Q: The target is a Cns1/TTC4 wheel domain-containing protein from Phytophthora, possibly just one domain of it.

Target sequence: MEDTSGLRRELQQLSPAQLRELLSASGHGQLLREEKAEEKADVDAQLMAAVKDEGNAFFRQGRMKDAVTAYSRCIAIDPNNAVCLSNRAAAYLKLKQFDLAVADCSEAIEVAPTIKPFMRRAAAYIALREFGRAVDDLIAALEFEPRNKECRAKLQGAVETAVDKAQWVNATPDAEVRYAGVRAAVVLSVQQV

Starting binder, 92 residues: MKEILKALKVLVKEIKEDVKKGNYNLALNSFFHYIIIFVLSNDDEEDKKVIKKFRKYYKKIEKTKDDKKKEKLFKEMIEFLEKQNKKLEKKL

Predicted starting complex, target first:
Amino acid sequence: MEDTSGLRRELQQLSPAQLRELLSASGHGQLLREEKAEEKADVDAQLMAAVKDEGNAFFRQGRMKDAVTAYSRCIAIDPNNAVCLSNRAAAYLKLKQFDLAVADCSEAIEVAPTIKPFMRRAAAYIALREFGRAVDDLIAALEFEPRNKECRAKLQGAVETAVDKAQWVNATPDAEVRYAGVRAAVVLSVQQV
Amino acid sequence: MKEILKALKVLVKEIKEDVKKGNYNLALNSFFHYIIIFVLSNDDEEDKKVIKKFRKYYKKIEKTKDDKKKEKLFKEMIEFLEKQNKKLEKKL
């Protein structure tokens, strides 16, 4: 029985390109096909982790364009990486590219709904003055963390603005009569907080 | 809190009337207002399940096109809202 442990260790020391060249040249095409599949998955996972960490570092430094580029590389490797989608949306928010932030948050929510993409999409909707949609997203965020103070503060602000501008999701002919009672209750709710 | 509970009771009454008249969009809008007032008035961790159930009913009713199925969902939701109003009343 041949000992292949030494060969495996030697192959693991080579770069992916060096390994492919060596295995192709030596007639180990079957092994190359198997190692190439495992190598690609490992390289993709290592690349995603590295570019995500790089994006986070750029974000902390205030380098939002660089953060977007890094998160975009992660998303190119795995388009369903909800964390990188949500992080890129946060960078887009800082760049005031609100439509792009909405798109990334929407994709992140479809893949894996969590509090952060709802909060971030709400922030984009507030900036776009779509307060009804922001309120819906903030309520969705509170399903995850009912006591989240930042979320509640943003909800209160969005509701106050929507009430002042009479921006409700479904306006009807009778809306103004009913609005007075609801408006008073909303004002009382905000004042108690 | 008494003014808030009064508004929540009025909203449930309006929802019932609108469902009876077939004004489902008005009813759904009143339900959205109920949710807003409830959430702003209550920050209890136990309300996590209540908020989830509010959103579940809202989404189901919004997606349903058949009026009989929509009316059934509204009746279930109204019972749930009345239960929440009774809980708030007991806290007073």

How does this binder sit?

A: Every structure and binding effect here is predicted by computation, not measured. Binder helix 2 lies across target Val135, Ile139, Leu155 and Trp168. Helix 1 follows the target from Arg178 to Ser189, and helix 3 meets target Glu143.

Q: What does p.Phe32Arg do in binder helix 2?

A: It gives a predicted gain and enters the parent sequence. Phenylalanine lay against target Val135, Asp136 and Val169. Arginine forms a salt bridge with Asp136, hydrogen-bonds to the Gly132 backbone and touches Trp168. A positive charge probably suits this acidic spot better than a ring.

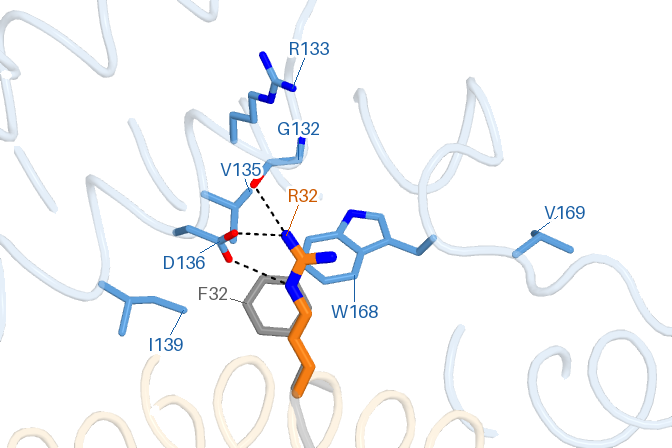
Binder p.Phe32Arg near target Gly132, Asp136 and Trp168, with the old side chain gray, the new one orange and target residues blue. The close-ups each come from a single predicted structure, whose polar contacts are dashed; the discussion ignores those that don't recur across predictions.

Q: And p.Ile51Val, p.Lys52Tyr and p.Arg55Tyr in helix 3?

A: Predicted affinity is far lower, so the parent sequence stays. All three original residues touched target Glu143, Arg55 through a salt bridge. Removing two positive charges there may hurt, but the variant cannot be placed reliably, so its contacts are unknown.

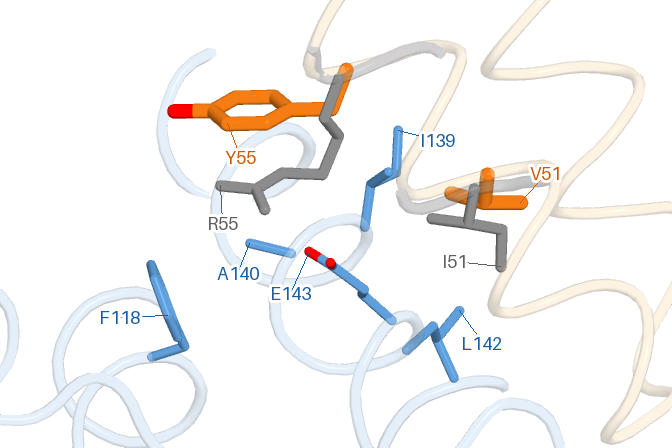
Binder p.Arg55Tyr and p.Ile51Val, overlaid on the earlier pose, near target Ile139 and Glu143.

Q: What about p.Arg32Phe, p.Val39Ile and p.Leu40Phe in helix 2?

A: The calculation strongly disfavors them. Phenylalanine cannot keep the salt bridge to target Asp136, and a ring may crowd the space Leu40 filled beside target Leu155 and Val159. With the binding mode uncertain, both explanations are tentative.

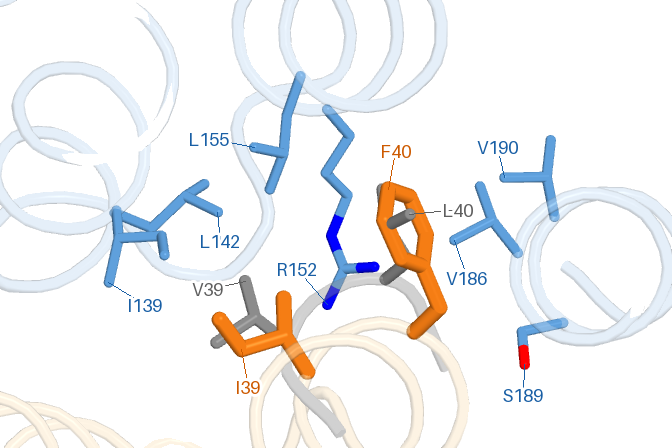
Binder p.Leu40Phe and p.Val39Ile near target Leu142, Arg152 and Leu155.

Q: How does a step with p.Asn29Leu, p.Asp43Pro and p.Lys52Arg fare?

A: The modelled interaction gets stronger, and all three are kept. Position 29 trades a hydrogen bond to target Asn170 for nonpolar contact with Val169. Pro43, in the loop after helix 2, retains a backbone hydrogen bond to target Arg147, and Arg52 adds a salt bridge to target Glu143. This step alone cannot divide the credit.

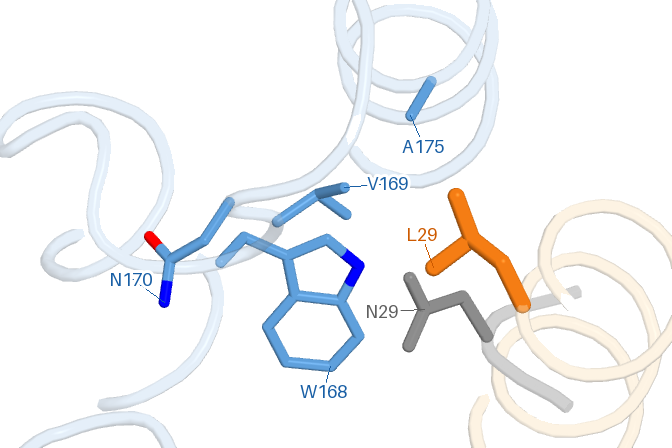
Binder p.Asn29Leu near target Trp168, Val169 and Asn170.

Q: What follows from p.Glu3Leu, p.Asn42Trp and p.Glu45Asp?

A: A large predicted loss, so they are dropped. Loop residue Asn42 hydrogen-bonded to target Arg152, whereas tryptophan finds no lasting partner. Leu3 loses a faint contact with target Leu188, and position 45 stays peripheral. Binder salt bridges to target Arg147 and Arg178 also disappear.

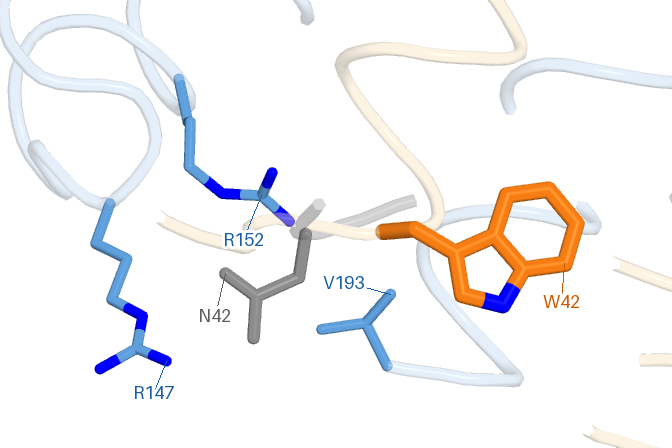
Binder p.Asn42Trp near target Arg147 and Arg152.

Q: And p.Glu3Tyr alone, early in helix 1?

A: Predicted affinity falls sharply. Glutamate only grazed target Leu188, and tyrosine makes no consistent contact. Binder Asn42 loses its hydrogen bond to target Arg152, but the local contacts do not explain so large an effect.

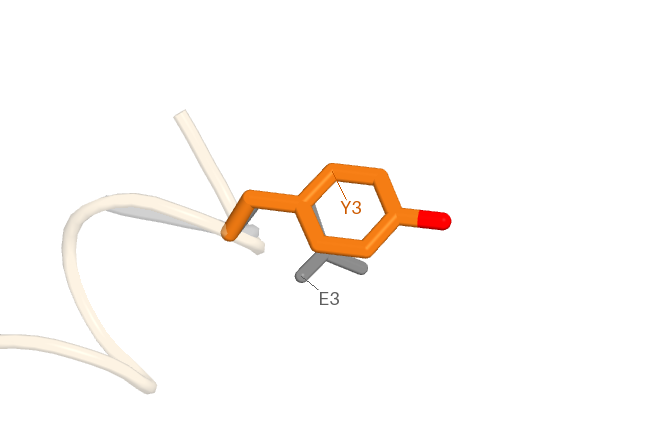
Binder p.Glu3Tyr, with the old binder overlaid on the new pose and no target residue near enough to draw.

Q: What about p.Asp18Lys, p.Leu40Val and p.Pro43Gly?

A: They are heavily disfavored by the calculation. Asp18 in helix 1 paired with target Arg178; lysine loses that bridge and might be repelled. Val40 still reaches target Leu155, while the flexible Gly43 gives up the backbone bond to target Arg147. Any of them could contribute.

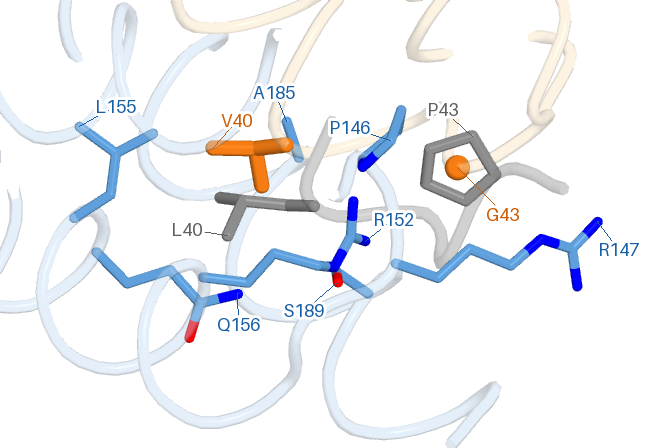
Binder p.Leu40Val and p.Pro43Gly near target Arg147, Arg152 and Leu155.

Q: What happens with p.Leu29Asn?

A: The modelled interaction weakens, and leucine stays. Leucine rested against target Val169, while asparagine holds no stable contact. This single reversal suggests that a nonpolar side chain here contributed to the earlier predicted gain.

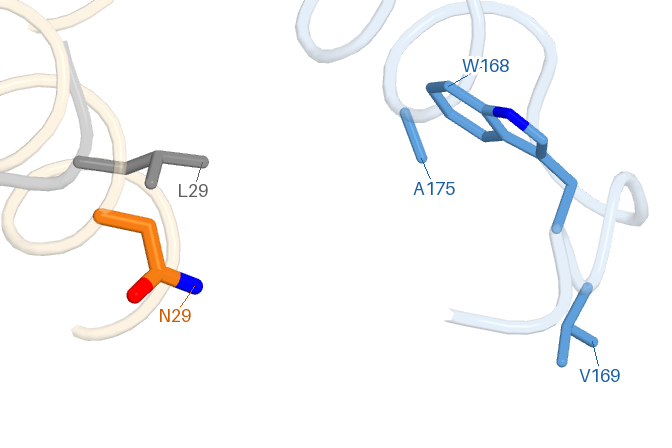
Binder p.Leu29Asn near target Trp168, Val169 and Ala175.

Q: And p.Ile4Arg in helix 1?

A: That brings a predicted loss. Isoleucine touched target Ser189 and Gln192, but arginine keeps only Ser189. Farther away, binder Glu14 and His33 lose contact with target Arg178, so the long, charged side chain may shift how the binder sits.

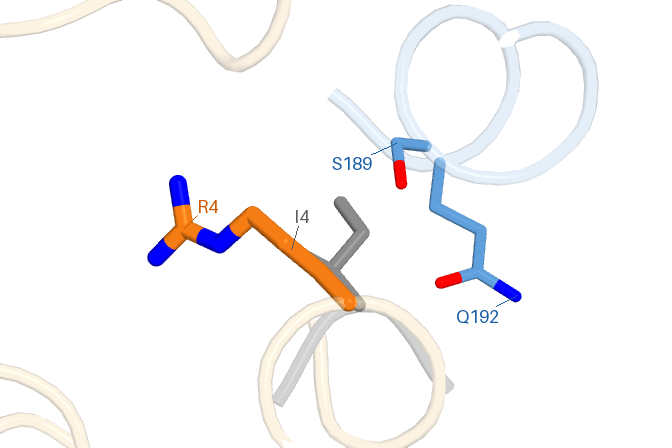
Binder p.Ile4Arg near target Ser189 and Gln192.

Q: How do p.Leu29Ile, p.Val39Lys and p.Arg55Lys do?

A: Predicted affinity is much lower, and none is kept. The original residues met target Val169, Leu142 and Glu143, respectively. Putting a charge against nonpolar Leu142 could be costly, but the variant's placement is too uncertain to tell.

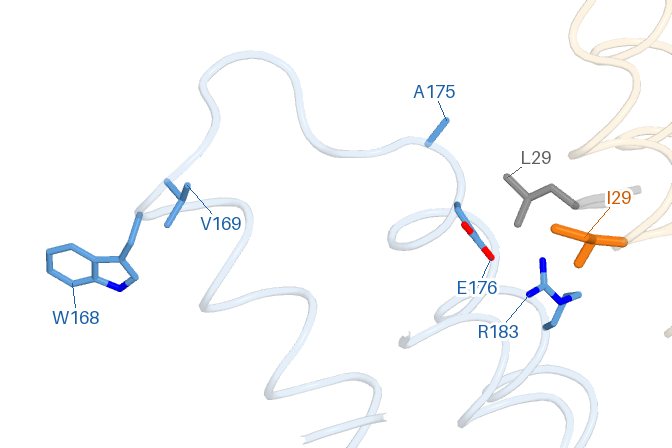
Binder p.Leu29Ile near target Trp168, Val169 and Ala175.

Q: What about p.Leu11Lys, p.His33Phe and p.Ser41Ala?

A: The calculation favors this set, which joins the parent sequence. Leu11 had no persistent contact by this point, whereas lysine hydrogen-bonds to the backbone of target Arg178. Phe33 keeps histidine's contacts with target Trp168, Arg178 and Val182 and adds Tyr179, plausibly suiting this largely nonpolar patch. Position 41 touches the target only lightly either way. No mutation is isolated.

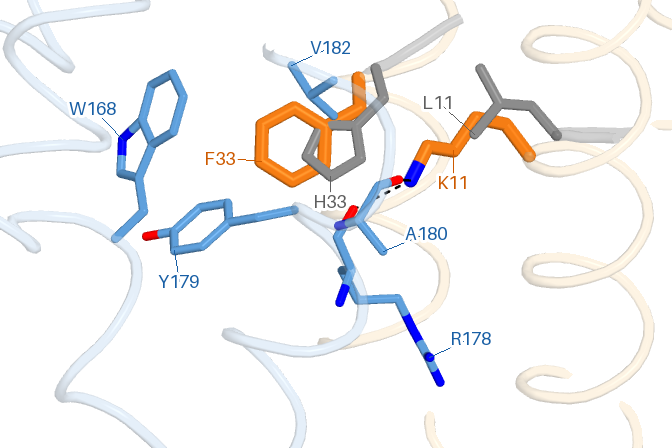
Binder p.His33Phe and p.Leu11Lys near target Trp168, Arg178, Tyr179 and Val182.

Q: And p.Arg32Phe with p.Pro43Asp, p.Asp44Glu and p.Arg52Lys?

A: The modelled interaction gets much weaker. Phe32 lies against target Val135, Ile139 and Trp168 but loses the polar links to Gly132 and Asp136. Lys52 loses the salt bridge to target Glu143, while Asp43 touches target Arg147 and Glu44 preserves a bridge to it. This fits a preference for both arginines without proving it.

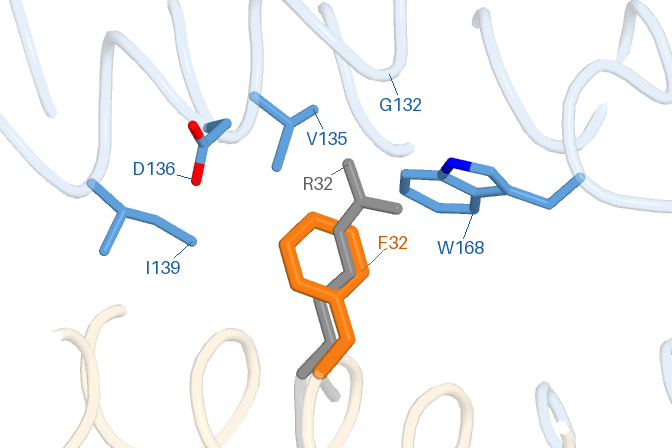
Binder p.Arg32Phe near target Val135, Asp136 and Trp168.

Q: What does p.Lys90Glu do in helix 4?

A: Predicted affinity is essentially unchanged, and lysine stays. Neither side chain engages the target, which probably explains why reversing the charge matters little.

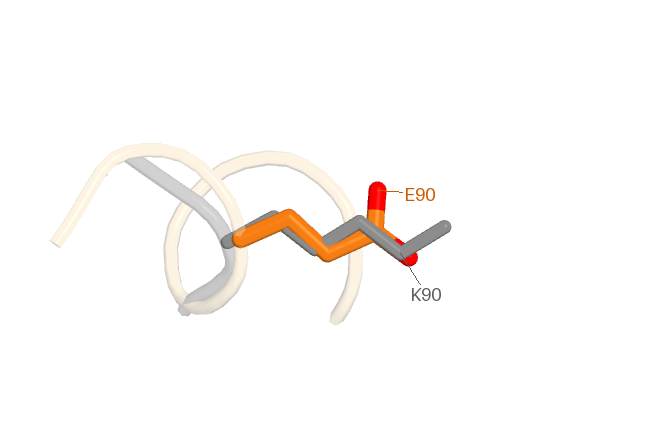
Binder p.Lys90Glu, with no target residue near enough to draw.

Q: What about p.Ala7Phe, p.Ile37Val, p.Asp44Gly and p.Tyr58Phe?

A: Predicted affinity is higher, and all four are carried forward. Ala7 in helix 1 hardly reached target Ala185; phenylalanine covers Gly181, Val182 and Ala185, apparently filling room left by small side chains. Val37 stays against Ala185 and gains a backbone hydrogen bond to target Ser189. Gly44 gives up the bridge to target Arg147, and Phe58 just brushes target Asp136. Their separate effects are unknown.

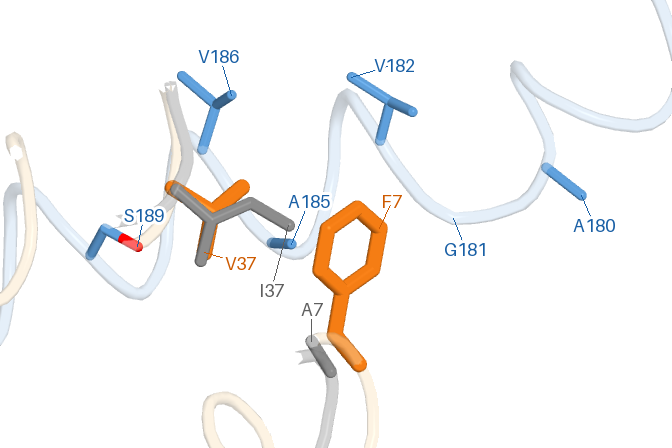
Binder p.Ala7Phe and p.Ile37Val near target Gly181, Val182, Ala185 and Ser189.

Q: And p.Ile36Phe, in the middle of helix 2?

A: The result is a predicted loss. Isoleucine sat among target Val135, Leu155, Val159 and Trp168. The ring exchanges Leu155 for Ile139, and binder Phe7, Arg32 and Phe33 each lose a contact, suggesting it is too bulky for this pocket.

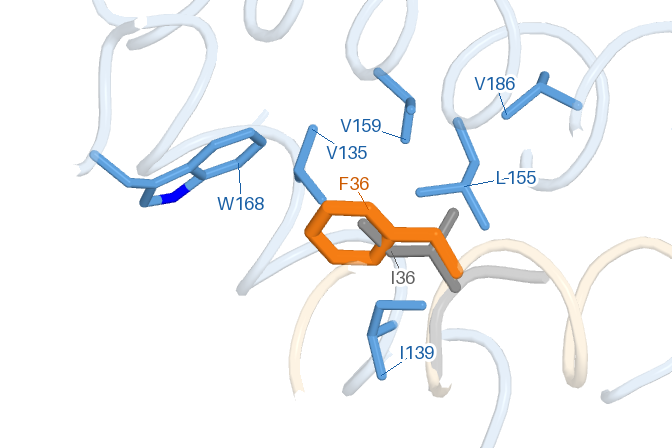
Binder p.Ile36Phe near target Val135, Leu155, Val159 and Trp168.

Q: How about p.Glu14Tyr, p.Asp18Ser, p.Ile35Gln and p.Arg55Lys?

A: The calculation disfavors them, so the parent sequence stands. Tyr14 adds contact with target Val177 and a backbone bond to Arg178, but Ser18 reduces the Arg178 salt bridge to a hydrogen bond. Gln35 still meets target Ile139, while Lys55 scarcely reaches target Glu143. The two lost bridges may outweigh the additions.

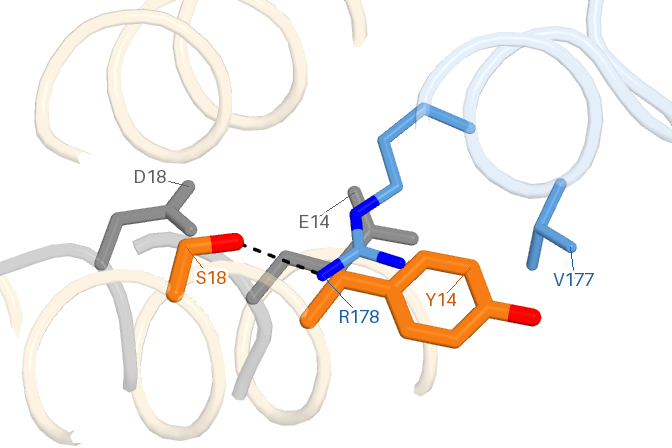
Binder p.Glu14Tyr and p.Asp18Ser near target Val177 and Arg178.

Q: Which design comes out best?

A: The one completed by p.Ala7Phe and its three companions. Its predicted affinity is far above the starting binder's, and its interface is modelled with confidence.

Final sequence: MKEILKFLKVKVKEIKEDVKKGNYNLALLSFRFYIIVFVLANPGEEDKKVIRKFRKYFKKIEKTKDDKKKEKLFKEMIEFLEKQNKKLEKKL

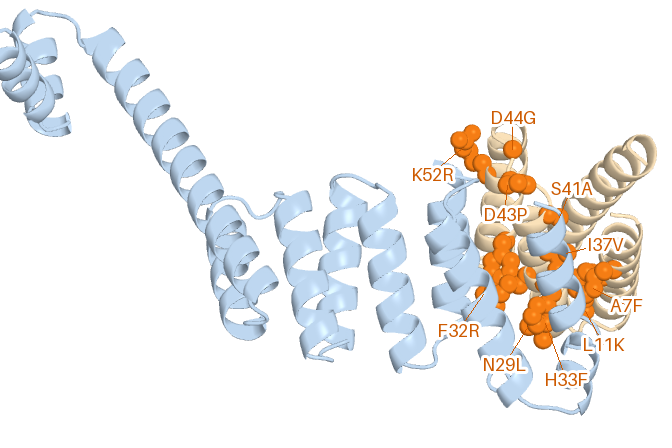
The final complex, with the target pale blue, the binder pale orange and side chains that differ from the start as orange spheres.

Q: What does this target want from a binder?

A: The predictions favor a nonpolar center flanked by matched charges. Binder Leu29, Phe33, Ile36 and Leu40 cover the target surface from Trp168 to Leu155, and Phe7 lies over Gly181 to Ala185. Around them, binder Arg32 pairs with target Asp136, Arg52 and Arg55 with Glu143, and Asp18 with Arg178, while Lys11 bonds to that residue's backbone.

Single mutations give the clearest support for Arg32 and Leu29, and argue against tyrosine at 3, arginine at 4 and phenylalanine at 36. The other preferences rest on combined mutations, which suggest avoiding lysine in place of the helix 3 arginines and keeping the acid at 18.